Interviewer: What is the target, and where is the site?

Designer: It is FabZ, the 3-hydroxyacyl-[acyl-carrier-protein] dehydratase of bacterial fatty acid synthesis. The site combines a helix near the N-terminus, a short stretch of strand and loop, and a second helix running into a loop rich in proline and glutamate.

Interviewer: The target sequence is: MDVNDIKKLIPHRYPFLFVDRVVELEPGKRIKAIKNLSANEEFFQGHFPQKPIMPGVLMIEALAQSACILSKMSPGFEPEEGREYFLVGTTDVKWRRQVVPGDTLVLETQLVKKKRQLLIIQGTATVNGELAASAIINAAEVEV

The starting binder, a nanobody numbered sequentially along its chain, is: EVQLVESGGGLVQAGGSLRLSCVASGISLSNKVMAWYRQPPGNERDWVATINIDVGTIADSVKGRFTVSRDNAKNTLYLQMNSLEPEDTATYYCWDGSKKIWGQGTLVTVSS

Structure prediction before any mutation:
Amino acid sequence: MDVNDIKKLIPHRYPFLFVDRVVELEPGKRIKAIKNLSANEEFFQGHFPQKPIMPGVLMIEALAQSACILSKMSPGFEPEEGREYFLVGTTDVKWRRQVVPGDTLVLETQLVKKKRQLLIIQGTATVNGELAASAIINAAEVEV
Amino acid sequence: EVQLVESGGGLVQAGGSLRLSCVASGISLSNKVMAWYRQPPGNERDWVATINIDVGTIADSVKGRFTVSRDNAKNTLYLQMNSLEPEDTATYYCWDGSKKIWGQGTLVTVSS
């Protein structure tokens, strides 16, 4: 699943689209996706001018976008017509290493639970098999 | 009143091809996440394929052999099955996860 397919499923666009490719997907269960970090990422201008480091909160956003793709490919987990999933909370957030230009961020998320209009997702982001971030992510359907 | 009706199953020799159809009535398939499942004799239902818009995913066991598509004008979901193997013998079902409804199924038998 390439970026053209991803853009059909989720509304995020430059400079706030953080998933380049989906490499594995099990509907209703899990997704594995990637984000390549280049020196050209818009956020490296400000974070930080002397030392480009991916903001930790954007790793969580990338995991949330991956979970949104999974929900859109999971029959019965998609948002109702006219609604989208918004990130509404996170718990158990951990950051374990910095992510820098030249890294490939591997995004793995799995559906833990759906309760009415709330999704609970577990996510991990790794670089070369090393944990960079992990979180429990809560997403809710919101009318758009 | 909502119905999913599968067709196109039958007996085919190994290496052959079939195209399954799932015609929906009482609902529009437009913008729905639809899936194909199969149930081998004496086994549980296994996921085969999912489609949303024109974005499809295929189970690893049939990747490269099966393709999922739909025609919104005909309100029909398709499963193209190529290079069929005896292990593909099953009853094939389409599934609407939002309404939680199954079709009645279409039997595919692959002989060696």

How do they meet?

Designer: The structures, and every verdict on whether binding rises, falls or holds, are computed rather than measured. In the binder's CDR2, Thr50 rests on target Met73 and Pro75, Asn52 hydrogen-bonds to the backbone of target Lys72, and Asp54 forms a salt bridge with target Lys8. Val33 in CDR1 and Trp95 in CDR3 also meet target Pro75, while framework Trp47 covers target Pro27. This design is the initial baseline, and all substitutions are in the binder.

Interviewer: How do you rate T50I, N52W and G97R together?

Designer: Very harmful, the prediction says. The variant has no reliable pose, so its contacts are unknown. Tryptophan may be too large to sit where Asn52 bonds to target Lys72, but the three effects cannot be separated.

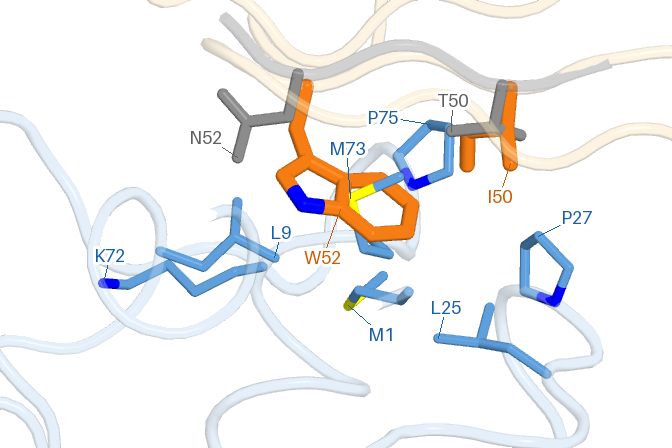
N52W and T50I on the baseline pose near target Lys72, Met73 and Pro75, with old side chains gray, new ones orange and target residues blue. Here and below, any dashes link polar atoms that lie close in one sampled model; the text goes by what most predictions agree on, which may be fewer bonds.

Interviewer: Do T50Y, D54S and V55A weaken the interaction?

Designer: Yes, predicted binding falls sharply, and no clear placement emerges. Serine cannot keep the salt bridge to target Lys8, and alanine offers less surface where Val55 touches target Met1, Leu9 and Met73. Either loss could matter, as could tyrosine's bulk.

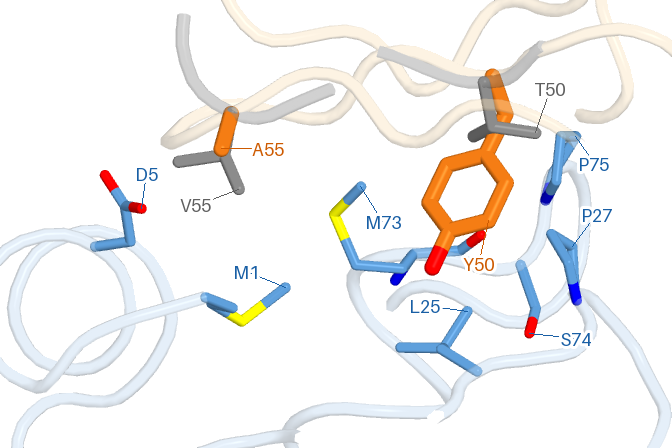
T50Y and V55A on the baseline pose, near target Met1, Met73 and Pro75.

Interviewer: Can A35W, T50W and V55S be regarded as beneficial?

Designer: No, they are modelled as highly detrimental, with no dependable pose. Two tryptophans may crowd target Pro75, while serine gives up Val55's hydrophobic surface.

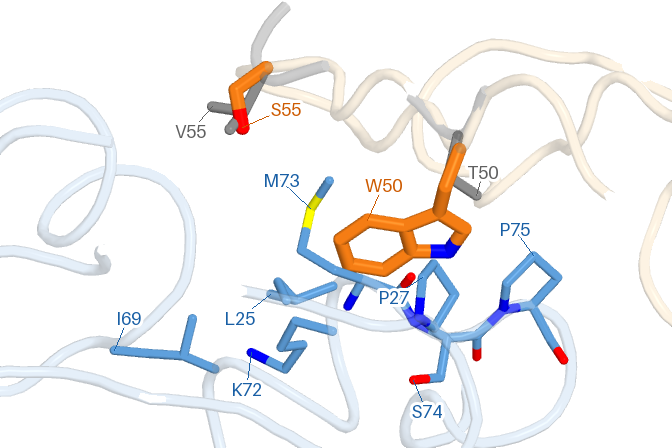
T50W and V55S on the baseline pose, beside target Pro27, Met73 and Pro75.

Interviewer: What is your rating of I53D, G56M and W95Y?

Designer: Most likely very harmful, by computation. In the baseline, Ile53 lies against target Lys8, Gly56 grazes target Met73 and Trp95 meets target Pro75. The variant cannot be placed reliably, so the cause stays open.

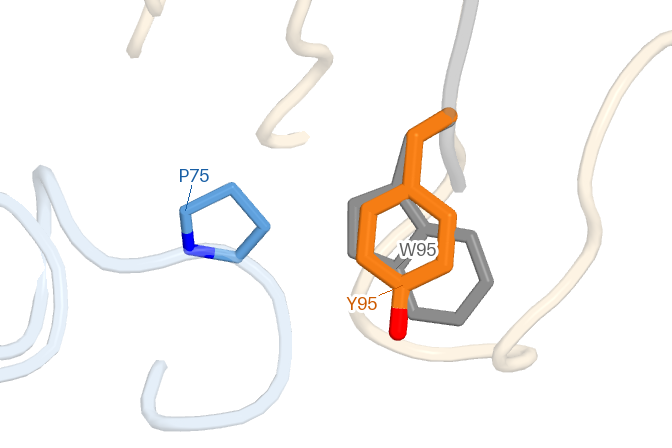
W95Y on the baseline pose, next to target Pro75.

Interviewer: Do M34N, T50I and G97D loosen the interaction?

Designer: No, it is predicted to tighten, and this variant becomes the baseline. Ile50 keeps threonine's contacts and adds target Pro27. Where Gly97 only brushed the target loop, Asp97 rests on its Pro75 and hydrogen-bonds to its Gly76 backbone, despite the like charge of Glu78 nearby. Asn34, like the methionine before it, makes no lasting contact.

Elsewhere, binder Lys32 gains a hydrogen bond to the backbone of target Pro79, and Asn52 and the Val33 backbone gain bonds to target Glu78, though Val33 leaves target Met73. No substitution can take sole credit here.

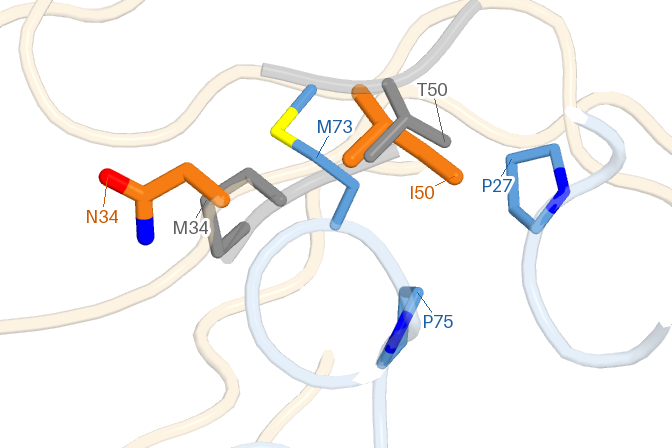
T50I and M34N, with target Pro27, Met73 and Pro75.

Interviewer: Would A35T, D54N and W95G help engage the target?

Designer: No, they are expected to hurt greatly. Thr35 skims target Pro75 as alanine did, Gly95 loses a light touch there, and Asn54 loses the salt bridge and packing with target Lys8. The new hydrogen bonds from binder positions 32, 33 and 52 also disappear. The lost charge pair is one plausible cause.

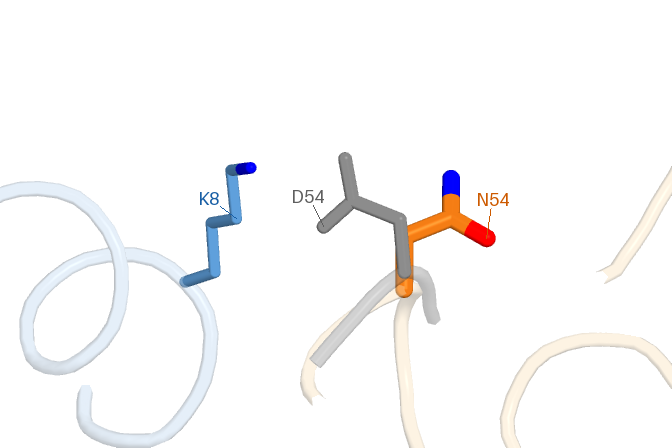
D54N beside target Lys8.

Interviewer: Rate K32G, I50R and K100E as a modification.

Designer: Severely harmful in the model, which finds no convincing pose. Glycine removes the side chain lying along target Glu78 and Glu81, and arginine brings charge to Ile50's nonpolar contact. Binder Lys100 hardly reached the target to begin with.

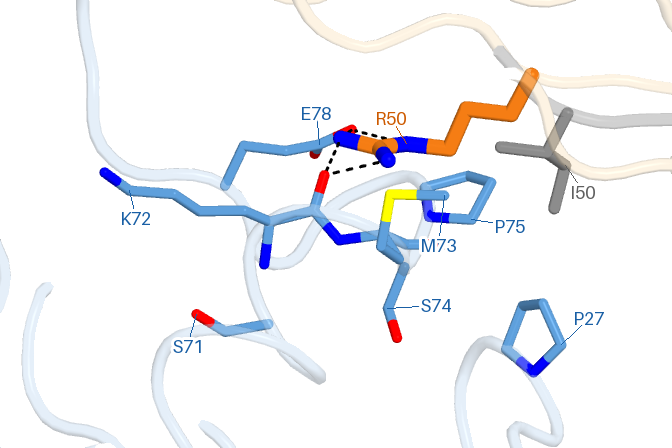
I50R among target Pro27, Met73 and Pro75.

Interviewer: Is the interaction weaker with N52Y, V55H and T57W?

Designer: Yes, far weaker as predicted, and the placement is uncertain. Tyrosine probably cannot reproduce Asn52's bonds to target Lys72 and Glu78, and three larger rings may overfill the space around target Leu9 and Met73.

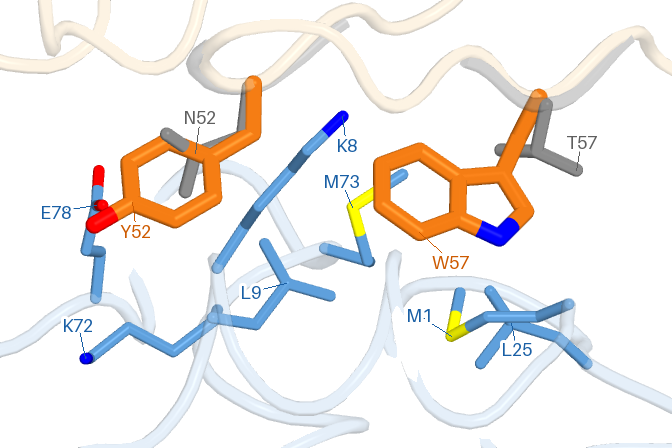
N52Y and T57W on the baseline pose, near target Leu9, Leu25, Lys72 and Met73.

Interviewer: Can N31G be counted as beneficial?

Designer: No, it is computed to be inconsequential and is not kept. Neither residue holds a contact with the target. The hydrogen bonds from binder Lys32 and Val33 drop out, which suggests those two are dispensable.

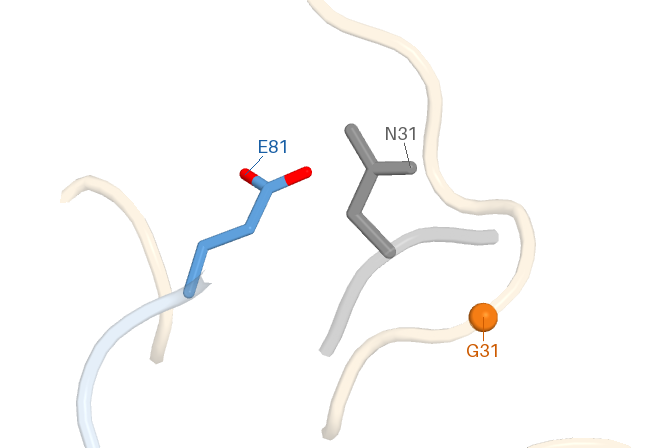
N31G with target Glu81.

Interviewer: How does A35D rate?

Designer: Very harmful, according to the prediction, with no trustworthy pose. Ala35 sits at the fringe of target Pro75, and a carboxylate there would probably lose water without finding a charged partner.

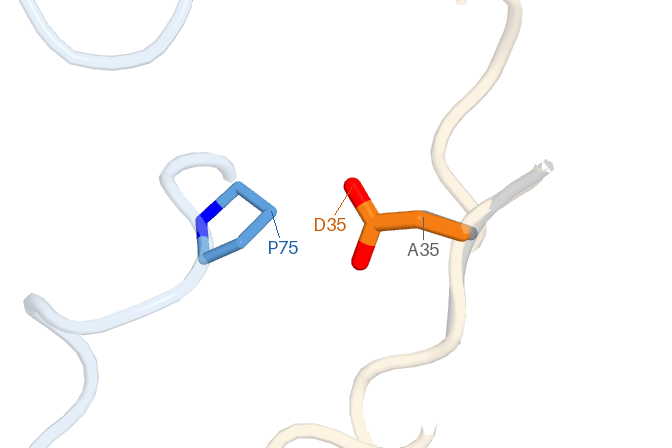
A35D on the baseline pose, near target Pro75.

Interviewer: Does N31T weaken the interaction?

Designer: No, modelled binding is essentially unaffected, and Asn31 stays. Threonine makes no persistent contact either, consistent with a position outside the working interface.

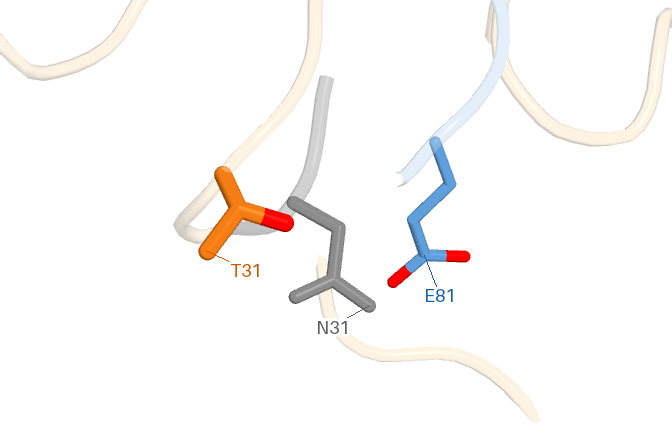
N31T with target Glu81.

Interviewer: Is V33I beneficial for engaging the target?

Designer: Yes, it is predicted to help, and it joins the baseline. Valine touched target Pro75 and Glu78, and isoleucine also reaches target Lys72, Met73 and Ser74. Its extra carbon seems to fill space where the helix becomes a loop, although the backbone bond to Glu78 is absent from this model.

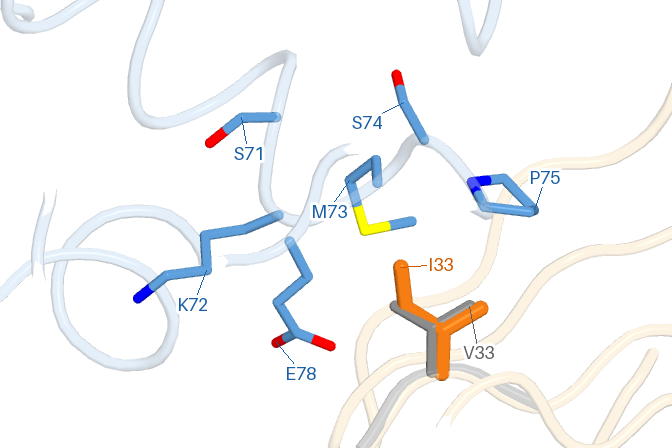
V33I with target Lys72, Met73, Ser74, Pro75 and Glu78.

Interviewer: How would you rate the reversal I50T?

Designer: Strongly harmful to predicted binding, so Ile50 stays. Threonine holds only target Met73, losing Pro27 and Pro75, and renewed contact between binder Trp95 and target Pro75 does not compensate. This isolates position 50, where a fully nonpolar side chain apparently suits the methionine and two prolines better than one bearing a hydroxyl.

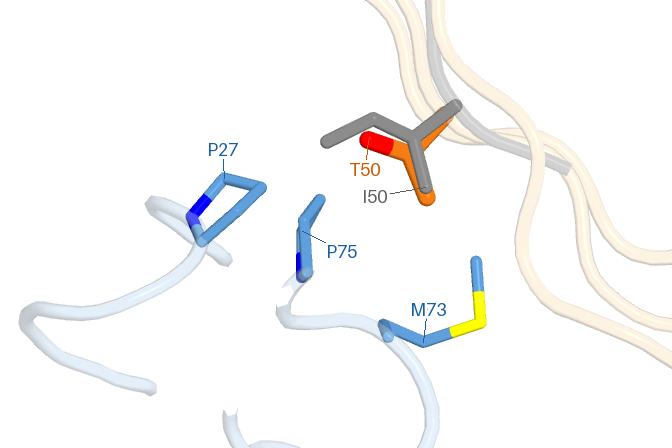
I50T facing target Pro27, Met73 and Pro75.

Interviewer: Does N52I make the interaction weaker?

Designer: Yes, much weaker by computation, leaving no settled pose. Isoleucine is similar in size but lacks the amide that bonds to target Glu78 and the Lys72 backbone, so polar chemistry probably matters here.

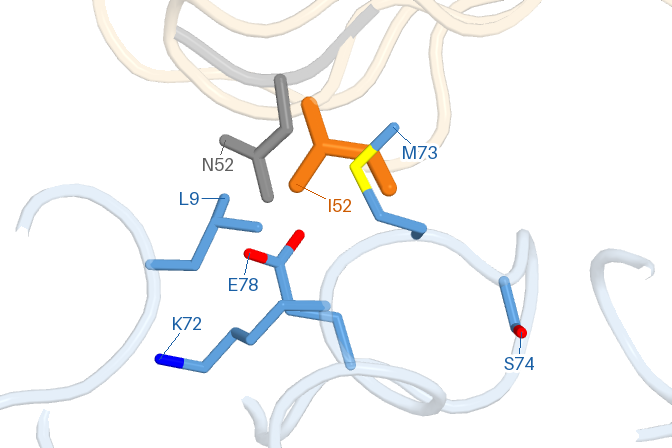
N52I on the baseline pose, near target Leu9, Lys72 and Glu78.

Interviewer: Can K32R with G56L be regarded as beneficial?

Designer: Yes, predicted binding improves, and both are carried forward. In the current baseline, Lys32 touches only target Glu81. Arginine keeps that contact, adds packing and a salt bridge with target Glu78, and hydrogen-bonds to the target's Pro79 backbone. Leu56 merely grazes target Met73, as glycine did, and binder Thr57 loses target Leu25. Arginine's broad, positive tip plausibly suits this acidic loop, but neither substitution is seen alone.

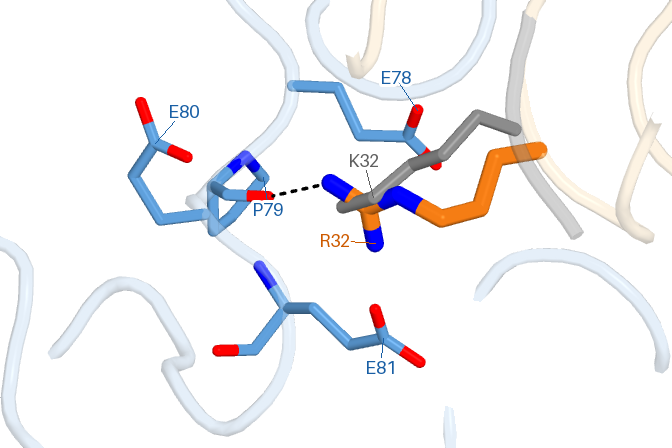
K32R alongside target Glu78, Pro79 and Glu81.

Interviewer: Rate I33Y combined with V55F.

Designer: Most likely very harmful, as the model cannot place the variant with confidence. Ile33, whose backbone again bonds to target Glu78 in this baseline, and Val55 both nestle among several target residues, including Met73. Aromatic rings may not fit.

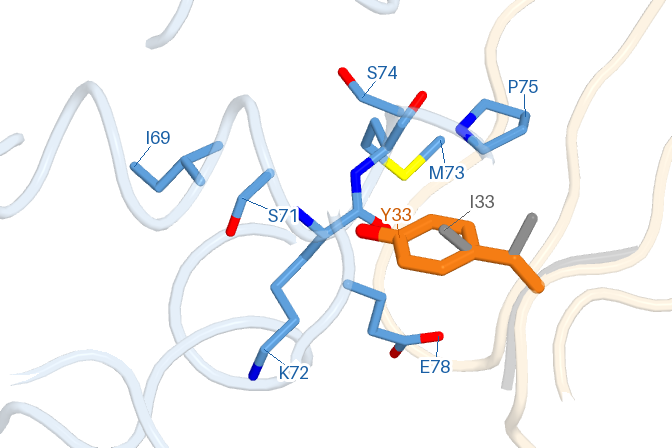
I33Y on the baseline pose, among target Lys72, Met73, Pro75 and Glu78.

Interviewer: Do I50K and D97F weaken the interaction?

Designer: Yes, a large loss is predicted, with no credible pose. Lysine brings charge to the target's nonpolar patch, as arginine did, and phenylalanine may disrupt the bond that Asp97 makes to target Gly76.

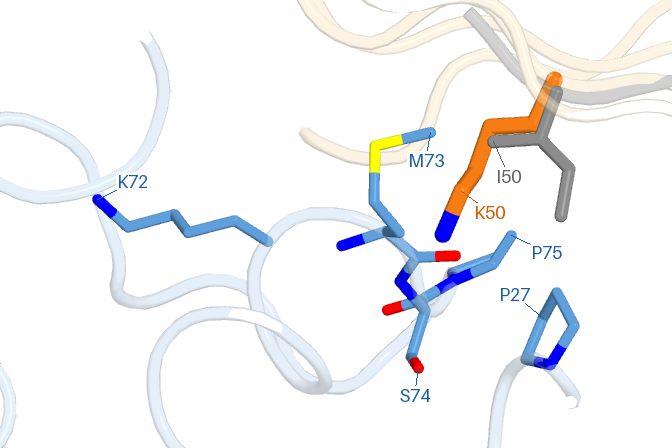
I50K on the baseline pose, facing target Pro27, Met73 and Pro75.

Interviewer: Are I33L and D97N beneficial?

Designer: No, they are computed to be detrimental, though less drastically. Leu33 loses target Lys72 and the backbone bond to target Glu78, and binder Arg32 slips off target Glu81. Asn97 keeps aspartate's contacts and trades the like-charge encounter with Glu78 for a hydrogen bond. That makes leucine's different branching the likelier culprit, though it is not isolated.

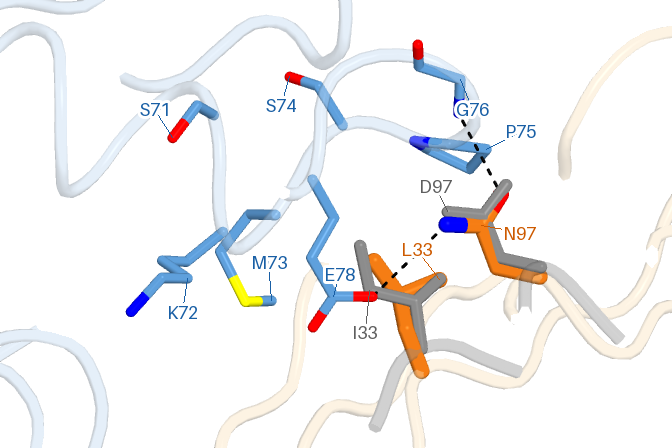
I33L and D97N with target Lys72, Pro75, Gly76 and Glu78.

Interviewer: Which design comes out best overall?

Designer: The one carrying K32R, V33I, M34N, T50I, G56L and G97D. It is predicted to bind far better than the start, with a confidently modelled interface. Its sequence is: EVQLVESGGGLVQAGGSLRLSCVASGISLSNRINAWYRQPPGNERDWVAIINIDVLTIADSVKGRFTVSRDNAKNTLYLQMNSLEPEDTATYYCWDDSKKIWGQGTLVTVSS

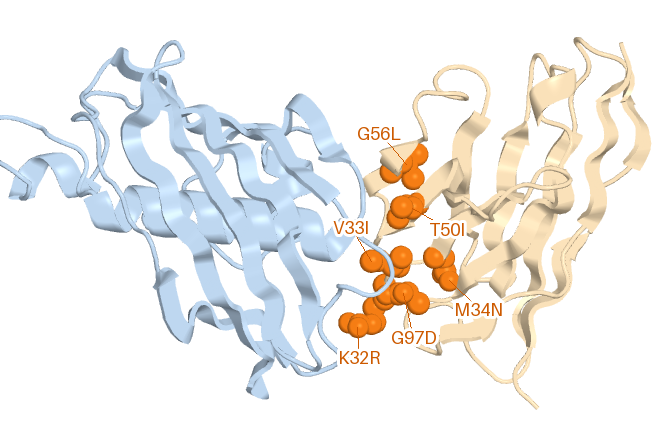
The whole final complex, with the target pale blue, the binder pale orange and side chains that differ from the start as orange spheres.

Interviewer: What does this target want from a binder?

Designer: The predictions favor medium-sized, branched hydrophobic side chains at the center. Binder Ile50 covers target Pro27, Met73 and Pro75, and Ile33 fits against target Lys72, Met73 and Pro75. Single substitutions support both choices, as they do the amide of binder Asn52, which links target Lys72 and Glu78.

Around that center, they favor complementary partners: binder Arg32 for target Glu78, Asp54 for target Lys8, a compact Val55 against target Leu9 and Met73, and a small polar residue at 97 for the target's Gly76 backbone. These rest on contacts and combined substitutions, so they are less certain. Binder position 31 tolerates both replacements tried.

The models disfavor charge at binder position 50, aspartate at 35 and loss of the amide at 52. Every variant with an aromatic ring at 33, 50, 52 or 55 also fares badly, though always alongside other substitutions, which suggests this site rewards a close fit over added bulk.